# Reading a Nanobody Interface, One Mutation at a Time

The target is a reductase C-terminal domain-containing protein from Caballeronia arvi; the sequence shown may be one domain of it.

Target sequence: MAGIPRAGDAVFARTSPEDSGATVLHVRGDLLVGVETINRPRNFLLARTAINRGQRLDVDLFGQGAQPLNAALL

Starting binder, a nanobody, with both chains numbered sequentially as shown: QVQLQESGGGLVQPGGSLRLSCAASGFTFSINYMGWFRQAPGKEREFVAASILGTPITNYADSVKGRFTISTDNAKNTVYLQMNSLNSGDTAVYYCAADTKDVIAINNPGWFKYWGQGTQVTVSS

The two are predicted to dock like this:
């Protein structure tokens, strides 16, 4: 877990049942404020960096499932 | 044919406990997410707790953290909600929800496709 989520944040989850991978993003408005991962170390590092830089997330693009995380970071 | 069946609701005094269960049947794809939502009269359905099946990842509404515990039995496609220290604000119909998609907002009821019929929890003095 990285970041400081709060009540009311949207919690987006993406799973990969084939390898038990998961990425969970906590979003306040369009601001990325938290991340949890299972078997997704690149997503964890990208999201942690984005949180530290105050980056925003394109939630619609991330919600489409096929897009890599870095493509949804603004 | 697809069914989610809640059980365990009832009448309880303040400070009491209840355990809800929800069993899923008739699914042809793996269930990736299961969760609990609740609705009090005149209010919108609100998030209570959710689990990503096959992982230790859970999420809770702030109003229930420390009092409610979600757990799962993946072999039975069953989710549980242990509710402790109940108060009158917990009075609602509790709905089980599930989804088989890869991506959802797990704390937003609009993202879940499958729903149970609900079980009433009433906390009264």
């Amino acid at each position: 877990m990285a970041g400081i989520p709060r009540a009311g944040d949207a919690v987006f989850a993406r799973t990969s049942p084939e390898d038990s991978g998961a990425t969970v993003l906590h979003v306040r408005g369009d601001l990325l404020v938290g991340v949890e991962t299972i078997n997704r170390p690149r997503n964890f590092l990208l999201a942690r960096t984005a949180i530290n830089r105050g980056q925003r997330l394109d939630v619609d693009l991330f919600g489409q499932g096929a897009q890599p995380l870095n493509a949804a970071l603004l | 044919q697809v069914q989610l069946q809640e059980s365990g609701g009832g009448l309880v005094q303040p400070g009491g406990s209840l355990r809800l269960s929800c069993a899923a049947s008739g699914f042809t794809f793996s269930i990736n997410y299961m969760g609990w939502f609740r609705q009090a009269p005149g209010k919108e359905r609100e998030f209570v707790a959710a689990s990503i099946l096959g992982t230790p990842i859970t999420n809770y509404a702030d109003s229930v953290k420390g009092r409610f515990t979600i757990s799962t039995d993946n072999a039975k496609n069953t989710v549980y909600l242990q509710m402790n220290s109940l108060n009158s604000g917990d009075t609602a119909v509790y709905y089980c929800a599930a989804d088989t998609k890869d991506v959802i907002a797990i704390n937003n009821p609009g993202w879940f496709k499958y729903w149970g019929q609900g079980t009433q929890v009433t906390v009264s003095s």

Every structure and every binding effect described here is computed, not measured in a laboratory.

## The middle of CDR3, beside A13

Step 1 takes the starting design as the running best. If you tried I104F in the binder, what outcome for predicted binding would you anticipate?

Result: A decline, and a large one by prediction, so the starting design stays the running best. I104 sits in CDR3, where its backbone hydrogen-bonds to the backbone of the target's A13. F104 keeps that bond, but the binder's Y33 loses its side-chain hydrogen bond to the backbone of T15. Perhaps the larger aromatic ring disturbs the fit around it.

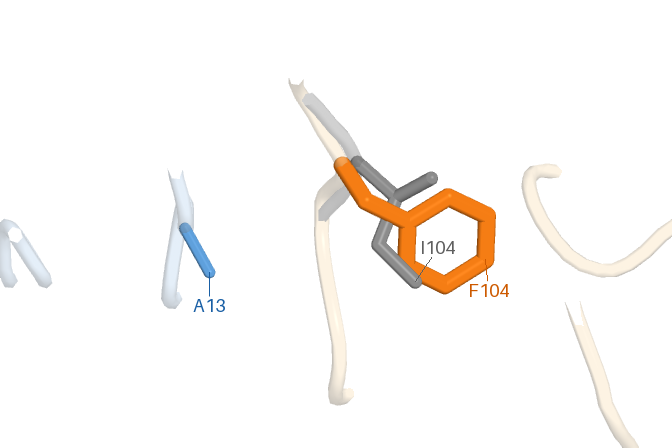
Close-up of I104F beside the target's A13, with the old side chain in gray, the new one in orange and the target's residues in blue. The close-ups each come from a single predicted structure, whose polar contacts are dashed; only those that persist from model to model count as bonds in the text.

## CDR2 at the I38 strand, and the two ends of CDR3

Step 2 makes two mutations together, I57M in CDR2 and N108R in CDR3. What's their joint effect on predicted binding to the target?

Result: Positive. The pair is predicted to bind better and becomes the running best. I57 lies against the target's V24 and I38; M57 keeps both and reaches E36 and T37 as well. N108 has no steady contact, whereas the side chain of R108 hydrogen-bonds to the backbone of G8 and rests against A10. Longer side chains plausibly find more to touch here, but the two mutations arrive together, so neither can claim the gain.

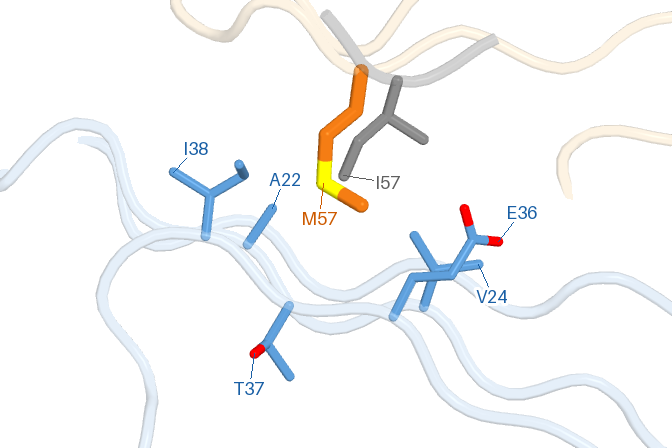
Close-up of I57M with the target's A22, V24, E36, T37 and I38.

Step 3 turns to the other end of CDR3. May I ask you to tell me whether the D102R variant is predicted to bind the target less or more avidly than the running best?

Result: More avidly, a plain predicted gain, and R102 is carried forward. D102 offers one contact, a backbone-to-backbone hydrogen bond with the target's T15. R102 keeps it, and its side chain adds hydrogen bonds to the backbones of T15 and G65 while lying against R14 and G65. It also brings a positive charge close to R14, which is positive too. The likely reading is that the long side chain's new contacts outweigh that repulsion.

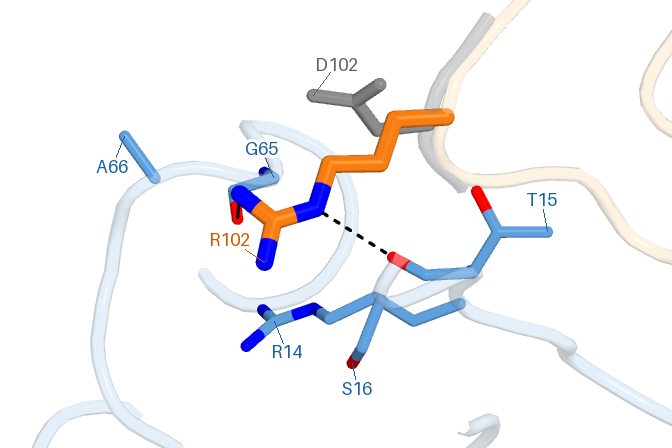
Close-up of D102R with the target's R14, T15, S16, G65 and A66.

## Y33 and its neighbors, around A13 and T15

Step 4 moves to CDR1. If you tried Y33W in the binder, what outcome for predicted binding would you anticipate?

Result: A decline, again large in the prediction, and the running best stands. Y33 touches the target's A13 and T15, and its side chain hydrogen-bonds to the backbone of both. W33 still rests against those residues and adds R14, yet both hydrogen bonds are gone. The binder's I52 also loses A13, and R102 loses its contact with R14. The inference is that a bigger aromatic surface doesn't make up for the missing hydrogen bonds.

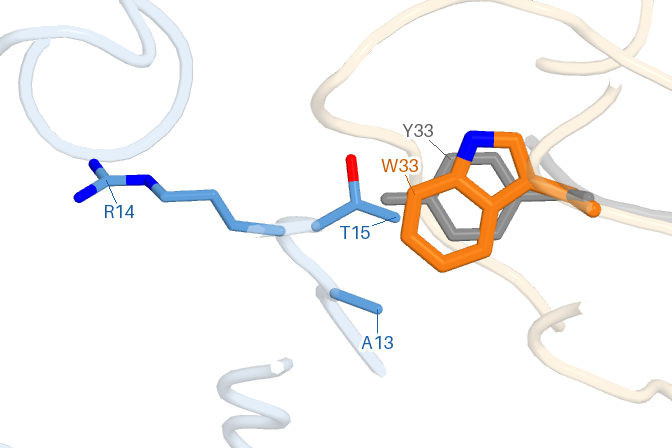
Close-up of Y33W with the target's A13, R14 and T15.

Step 5 returns to position 104, now in the improved background. What's the effect of I104Y on predicted binding?

Result: Negative, and strongly so; the running best is kept. I104 again supplies a backbone hydrogen bond to the target's A13. With Y104, the model can't place the residue reliably, so there are no dependable new contacts to compare. Like phenylalanine, tyrosine is much bulkier than isoleucine, and size may well be the difficulty.

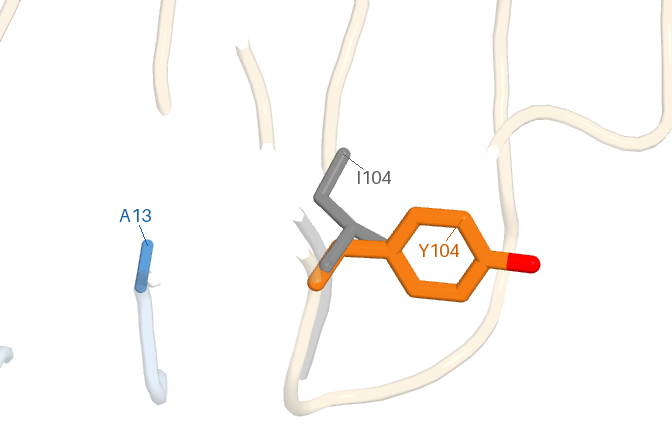
Close-up of I104Y beside the target's A13.

Step 6 combines Y33W, R102E and A105V. May I ask you to tell me whether this triple variant is predicted to bind less or more avidly than the running best?

Result: Less avidly, by a wide predicted margin, so none of the three is kept. W33 loses the tyrosine's side-chain hydrogen bonds to A13 and T15, as before. E102 retains only the backbone bond to the target's T15, giving up everything the arginine side chain does at R14, T15 and G65. V105 adds A10 to the alanine's existing contact with F12. Y33W alone already predicts a large loss, so the share due to R102E can't be read from this step.

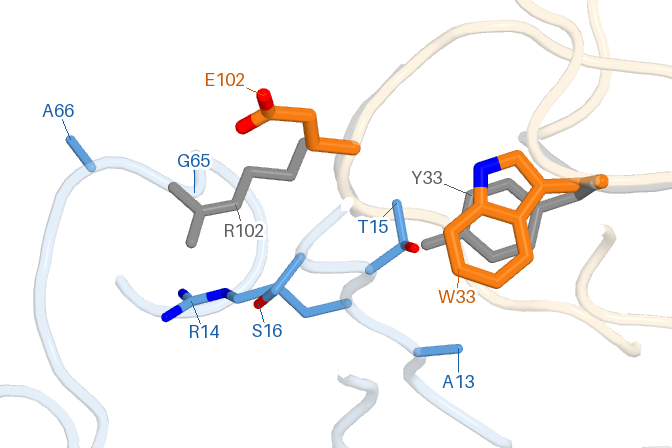
Close-up of R102E and Y33W with the target's A13, R14, T15, S16, G65 and A66.

## CDR3 along the strand from D9 to F12

Step 7 tests one of those mutations by itself. If you tried A105V in the binder, what outcome for predicted binding would you anticipate?

Result: Essentially no change, and the running best stays without it. A105 rests against the target's F12 from CDR3; the slightly larger V105 also touches A10. The neighboring I106 gains A13, while R102 loses G65. The small gains and the loss may roughly cancel.

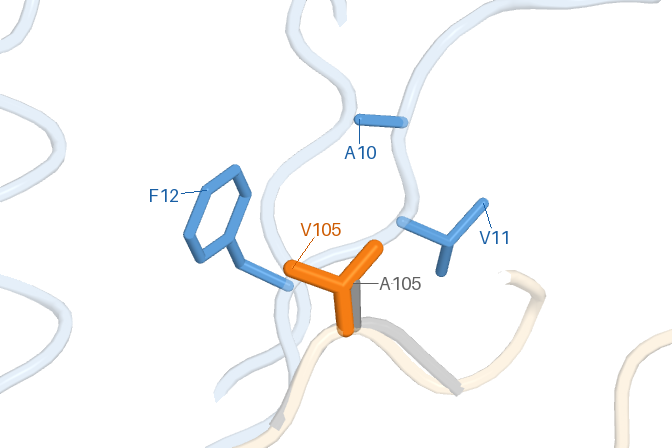
Close-up of A105V with the target's A10, V11 and F12.

Step 8 moves two places along the loop. What's the effect of N107H on predicted binding?

Result: Negative, a plain predicted decline, and N107 remains. The asparagine side chain hydrogen-bonds to the backbones of the target's D9 and V11 and lies against A10 and V11. H107 keeps only the contact with V11. Histidine is polar too, but in this model it replaces neither hydrogen bond, which probably accounts for part of the loss.

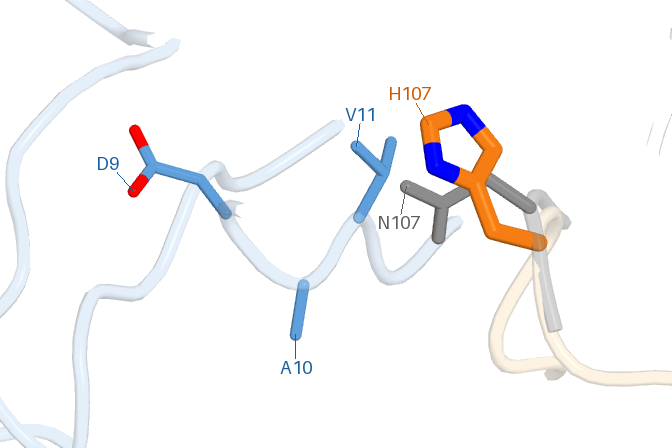
Close-up of N107H with the target's D9, A10 and V11.

## CDR1 and CDR2, from T15 to A22

Step 9 pairs N32Q in CDR1 with G54L in CDR2. May I ask you to tell me whether the variant is predicted to bind less or more avidly than the running best?

Result: Equally avidly, or close to it, and the running best is unchanged. N32 lies against the target's T15; Q32 does the same and adds a hydrogen bond to it. Position 54 has only a marginal contact with S20, whether glycine or leucine. The extra hydrogen bond brings no visible benefit, and the contacts don't say why.

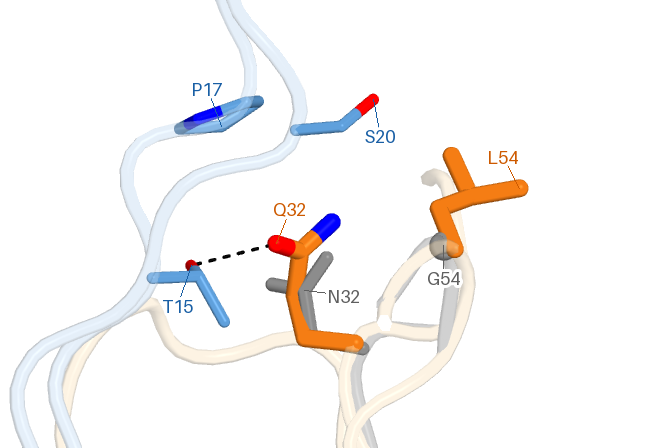
Close-up of N32Q and G54L with the target's T15, P17 and S20.

Step 10 joins I52L in CDR2 to N107G in CDR3. If you tried both in the binder, what outcome for predicted binding would you anticipate?

Result: A decline, large in the prediction, and the running best holds. I52 rests against the target's A13 and A22; L52 keeps A13 but exchanges A22 for T15. G107 loses both side-chain hydrogen bonds, to D9 and V11, and is left with a marginal contact at V11. Glycine has no side chain with which to make those bonds, a likely part of the problem, though I52L may contribute too.

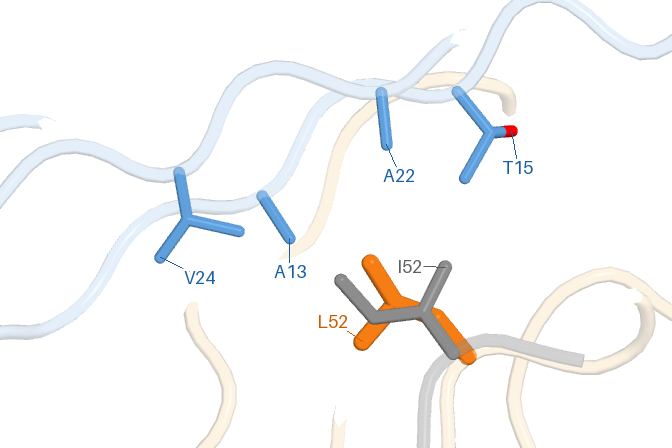
Close-up of I52L with the target's A13, T15, A22 and V24.

## Tyrosine, arginine and tryptophan across the paratope

Step 11 changes three contact residues at once: Y33R, R102H and W111Y. What's their combined effect on predicted binding?

Result: Negative, with a large predicted loss, so all three are dropped. In the running best, Y33 holds A13 and T15, R102 works around R14, T15 and G65, and W111 lies against F12, all on the target. In the variant, none of the three new residues is placed reliably. The model therefore can't show which replacement does the damage.

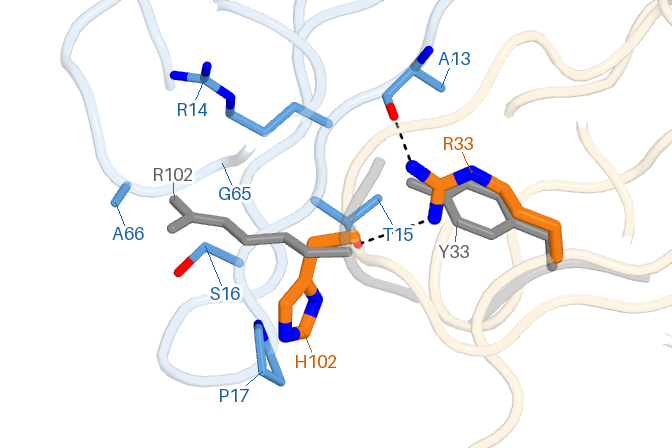
Close-up of R102H and Y33R with the target's A13, R14, T15, S16, P17, G65 and A66.

Step 12 pairs N32L in CDR1 with T55S in CDR2. May I ask you to tell me whether the variant is predicted to bind less or more avidly than the running best?

Result: Less avidly, a plain predicted decline, and the running best stays. L32 keeps the asparagine's contact with the target's T15 and adds P17. T55 has marginal contacts with S20, G21 and A22, while S55 has only one, with I38. Nearby, I52 loses A13 and A22, although R102 gains a salt bridge with the target's E18. The gains and losses are mixed, and nothing here separates the two mutations.

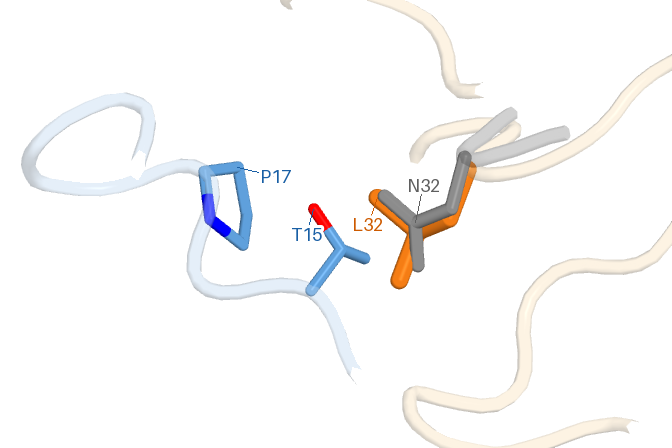
Close-up of N32L with the target's T15 and P17.

Step 13 brings together N32Q, Y33N and N107D. If you tried all three in the binder, what outcome for predicted binding would you anticipate?

Result: A decline, predicted to be large; the running best is kept. The original residues touch T15, A13 and the stretch from D9 to V11 on the target. None of the replacements has a dependable position in the model, so their contacts can't be read. N107D does put a negative charge near the target's D9, which is also negative. That may hurt, but its share is unknown.

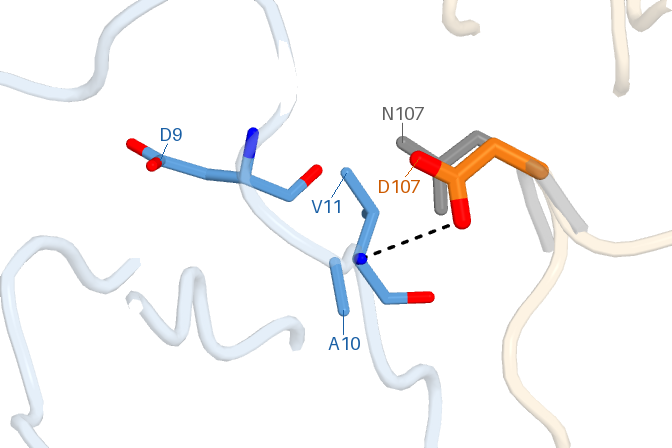
Close-up of N107D with the target's D9, A10 and V11.

Step 14 isolates position 33 once more. What's the effect of Y33G on predicted binding?

Result: Negative, and the predicted loss is large, so Y33 stays. The tyrosine's contacts with the target's A13 and T15, including both side-chain hydrogen bonds, vanish, and G33 has no steady contact in their place. I52 loses A22 as well. Glycine offers neither a ring nor a hydroxyl group, which is probably reason enough.

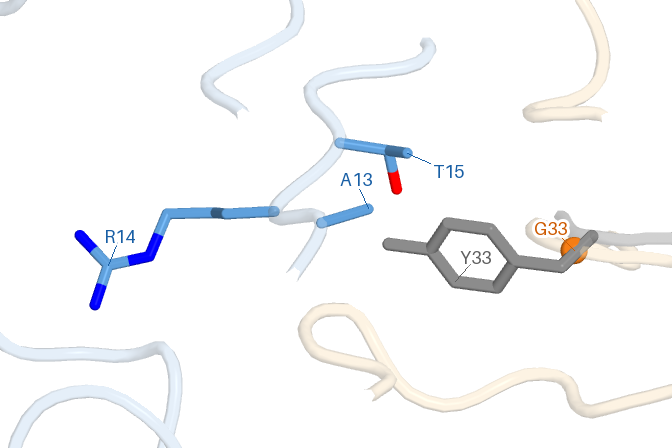
Close-up of Y33G with the target's A13, R14 and T15.

## The core of CDR3 revisited

Step 15 makes two conservative-looking changes, I104V and N107S. May I ask you to tell me whether the variant is predicted to bind less or more avidly than the running best?

Result: Less avidly, by a large predicted margin, and the running best remains. V104 retains the backbone hydrogen bond to the target's A13. S107 keeps the side-chain hydrogen bond to V11 but loses the one to D9 and the contact with A10. R108 also gives up its hydrogen bond to G8, while the binder's D62 gains one to A7. The shorter serine may simply reach less, but the loss can't be divided between the two mutations.

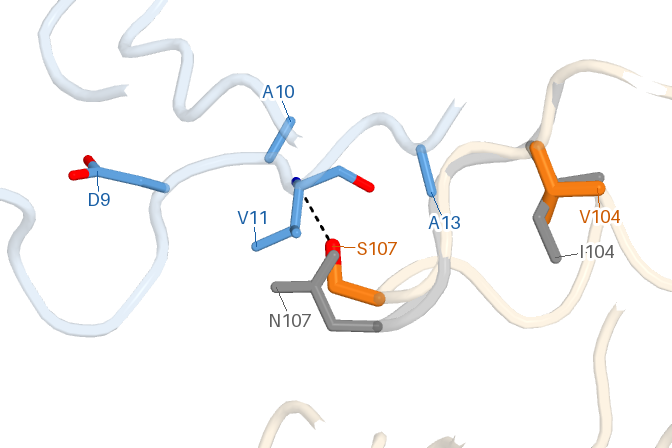
Close-up of N107S and I104V with the target's D9, A10, V11 and A13.

Step 16 combines Y33F, I104F and W111G. If you tried them in the binder, what outcome for predicted binding would you anticipate?

Result: A decline, once more predicted to be large, and nothing is carried forward. F33 still rests against the target's A13 and T15, but without the hydroxyl group it makes no side-chain hydrogen bonds. F104 keeps its backbone bond to A13, and G111 leaves F12 uncovered. I104F alone predicts a large loss in the starting design, so the parts played by the other two stay uncertain.

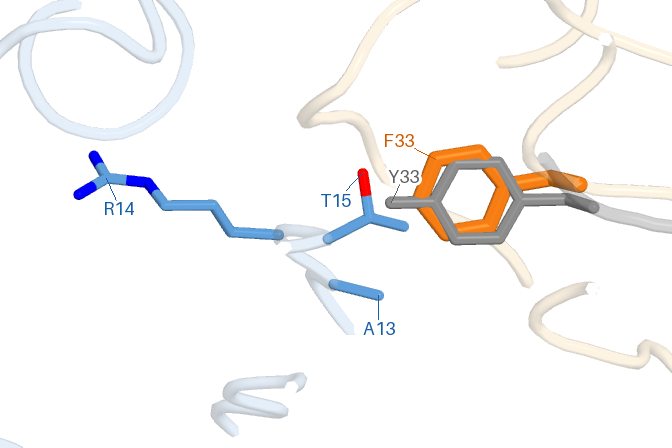
Close-up of Y33F with the target's A13, R14 and T15.

Step 17 changes position 107 alone. What's the effect of N107I on predicted binding?

Result: Negative, with a large predicted drop, and the asparagine stays. I107 still lies against the target's V11 but loses A10 and both side-chain hydrogen bonds, to D9 and V11. R108 loses its hydrogen bond to G8 too. A nonpolar isoleucine side chain can't make such bonds, a probable cause of the loss.

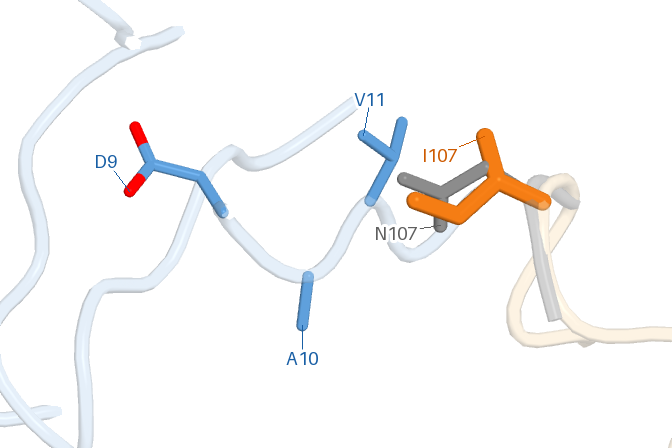
Close-up of N107I with the target's D9, A10 and V11.

## The edges of the interface, from A10 to E36

Step 18 pairs Y33W in CDR1 with R108Y in CDR3. May I ask you to tell me whether the variant is predicted to bind less or more avidly than the running best?

Result: Less avidly, by a large predicted margin, and the running best holds. W33 touches the target's A13, R14 and T15 but again lacks the tyrosine's hydrogen bonds. Y108 keeps the arginine's contact with A10 and loses its hydrogen bond to G8. Y33W alone already predicts a large loss, so R108Y can't be judged here.

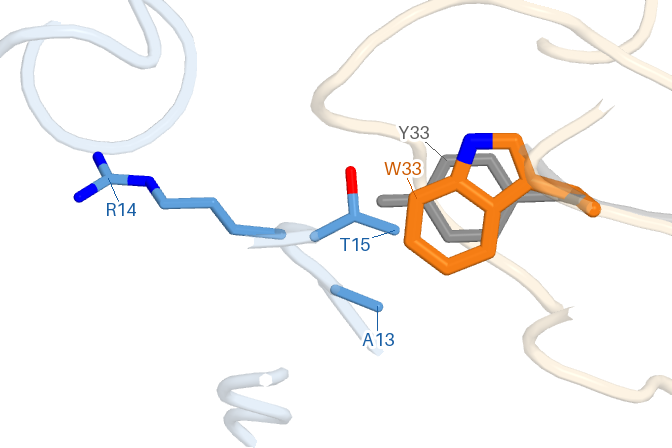
Close-up of Y33W with the target's A13, R14 and T15.

Step 19 combines N59K in CDR2 with A105V and F112W in CDR3. If you tried all three in the binder, what outcome for predicted binding would you anticipate?

Result: An improvement, a plain one in the prediction, and the triple variant becomes the running best. N59 lies against the target's V11; K59 gives that up for a salt bridge with E36. V105 touches A10 as well as F12, and position 112 has no steady contact before or after. A105V alone changes almost nothing, so the opposite charges of K59 and E36 may well help, though no variant isolates N59K or F112W.

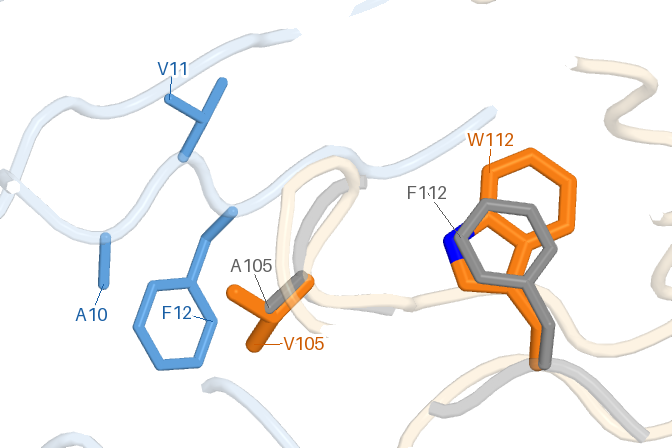
Close-up of A105V and F112W with the target's A10, V11 and F12.

The last running best is the best design overall, predicted to bind far better than the start. It carries I57M, N59K, D102R, A105V, N108R and F112W.

Final binder sequence: QVQLQESGGGLVQPGGSLRLSCAASGFTFSINYMGWFRQAPGKEREFVAASILGTPMTKYADSVKGRFTISTDNAKNTVYLQMNSLNSGDTAVYYCAADTKRVIVINRPGWWKYWGQGTQVTVSS

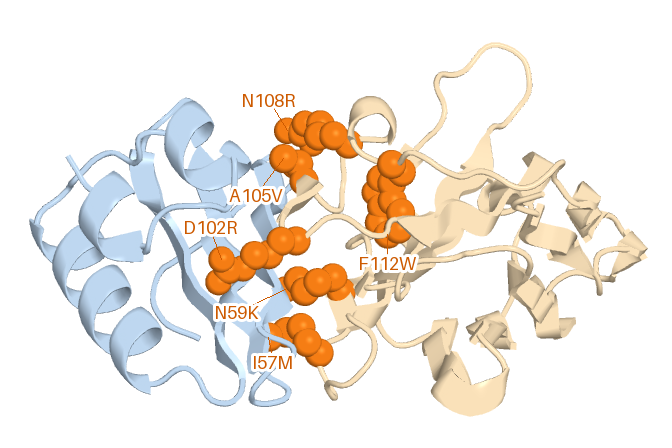
The whole final complex, target in pale blue and binder in pale orange, with the side chains that differ from the start as orange spheres.

## What this target wants from a binder

The predictions favor a CDR3 that runs along the target's strand from V11 to T15, with backbone hydrogen bonds from binder positions 102, 104 and 106. Around that frame, a few side chains matter most.

Position 33 favors tyrosine, which combines an aromatic ring with hydrogen bonds to A13 and T15. Tryptophan and glycine each predict a large loss on their own. Position 107 favors asparagine, whose side chain bonds to D9 and V11; histidine and isoleucine are each predicted to be worse. Position 104 favors isoleucine, and the bulkier phenylalanine and tyrosine are best avoided. Valine there is untested by itself.

Position 102 favors a long, hydrogen-bonding arginine over aspartate, even beside R14. Methionine at 57 and arginine at 108 look useful as a pair, and lysine at 59 probably suits E36, but none of these is proven singly. Position 105 accepts alanine or valine about equally. W111 covers F12, yet it is replaced only alongside other changes, so its importance remains a reasonable guess.

What to avoid, then, is exchanging a hydrogen-bonding side chain for mere bulk, or crowding the middle of CDR3 with a large ring.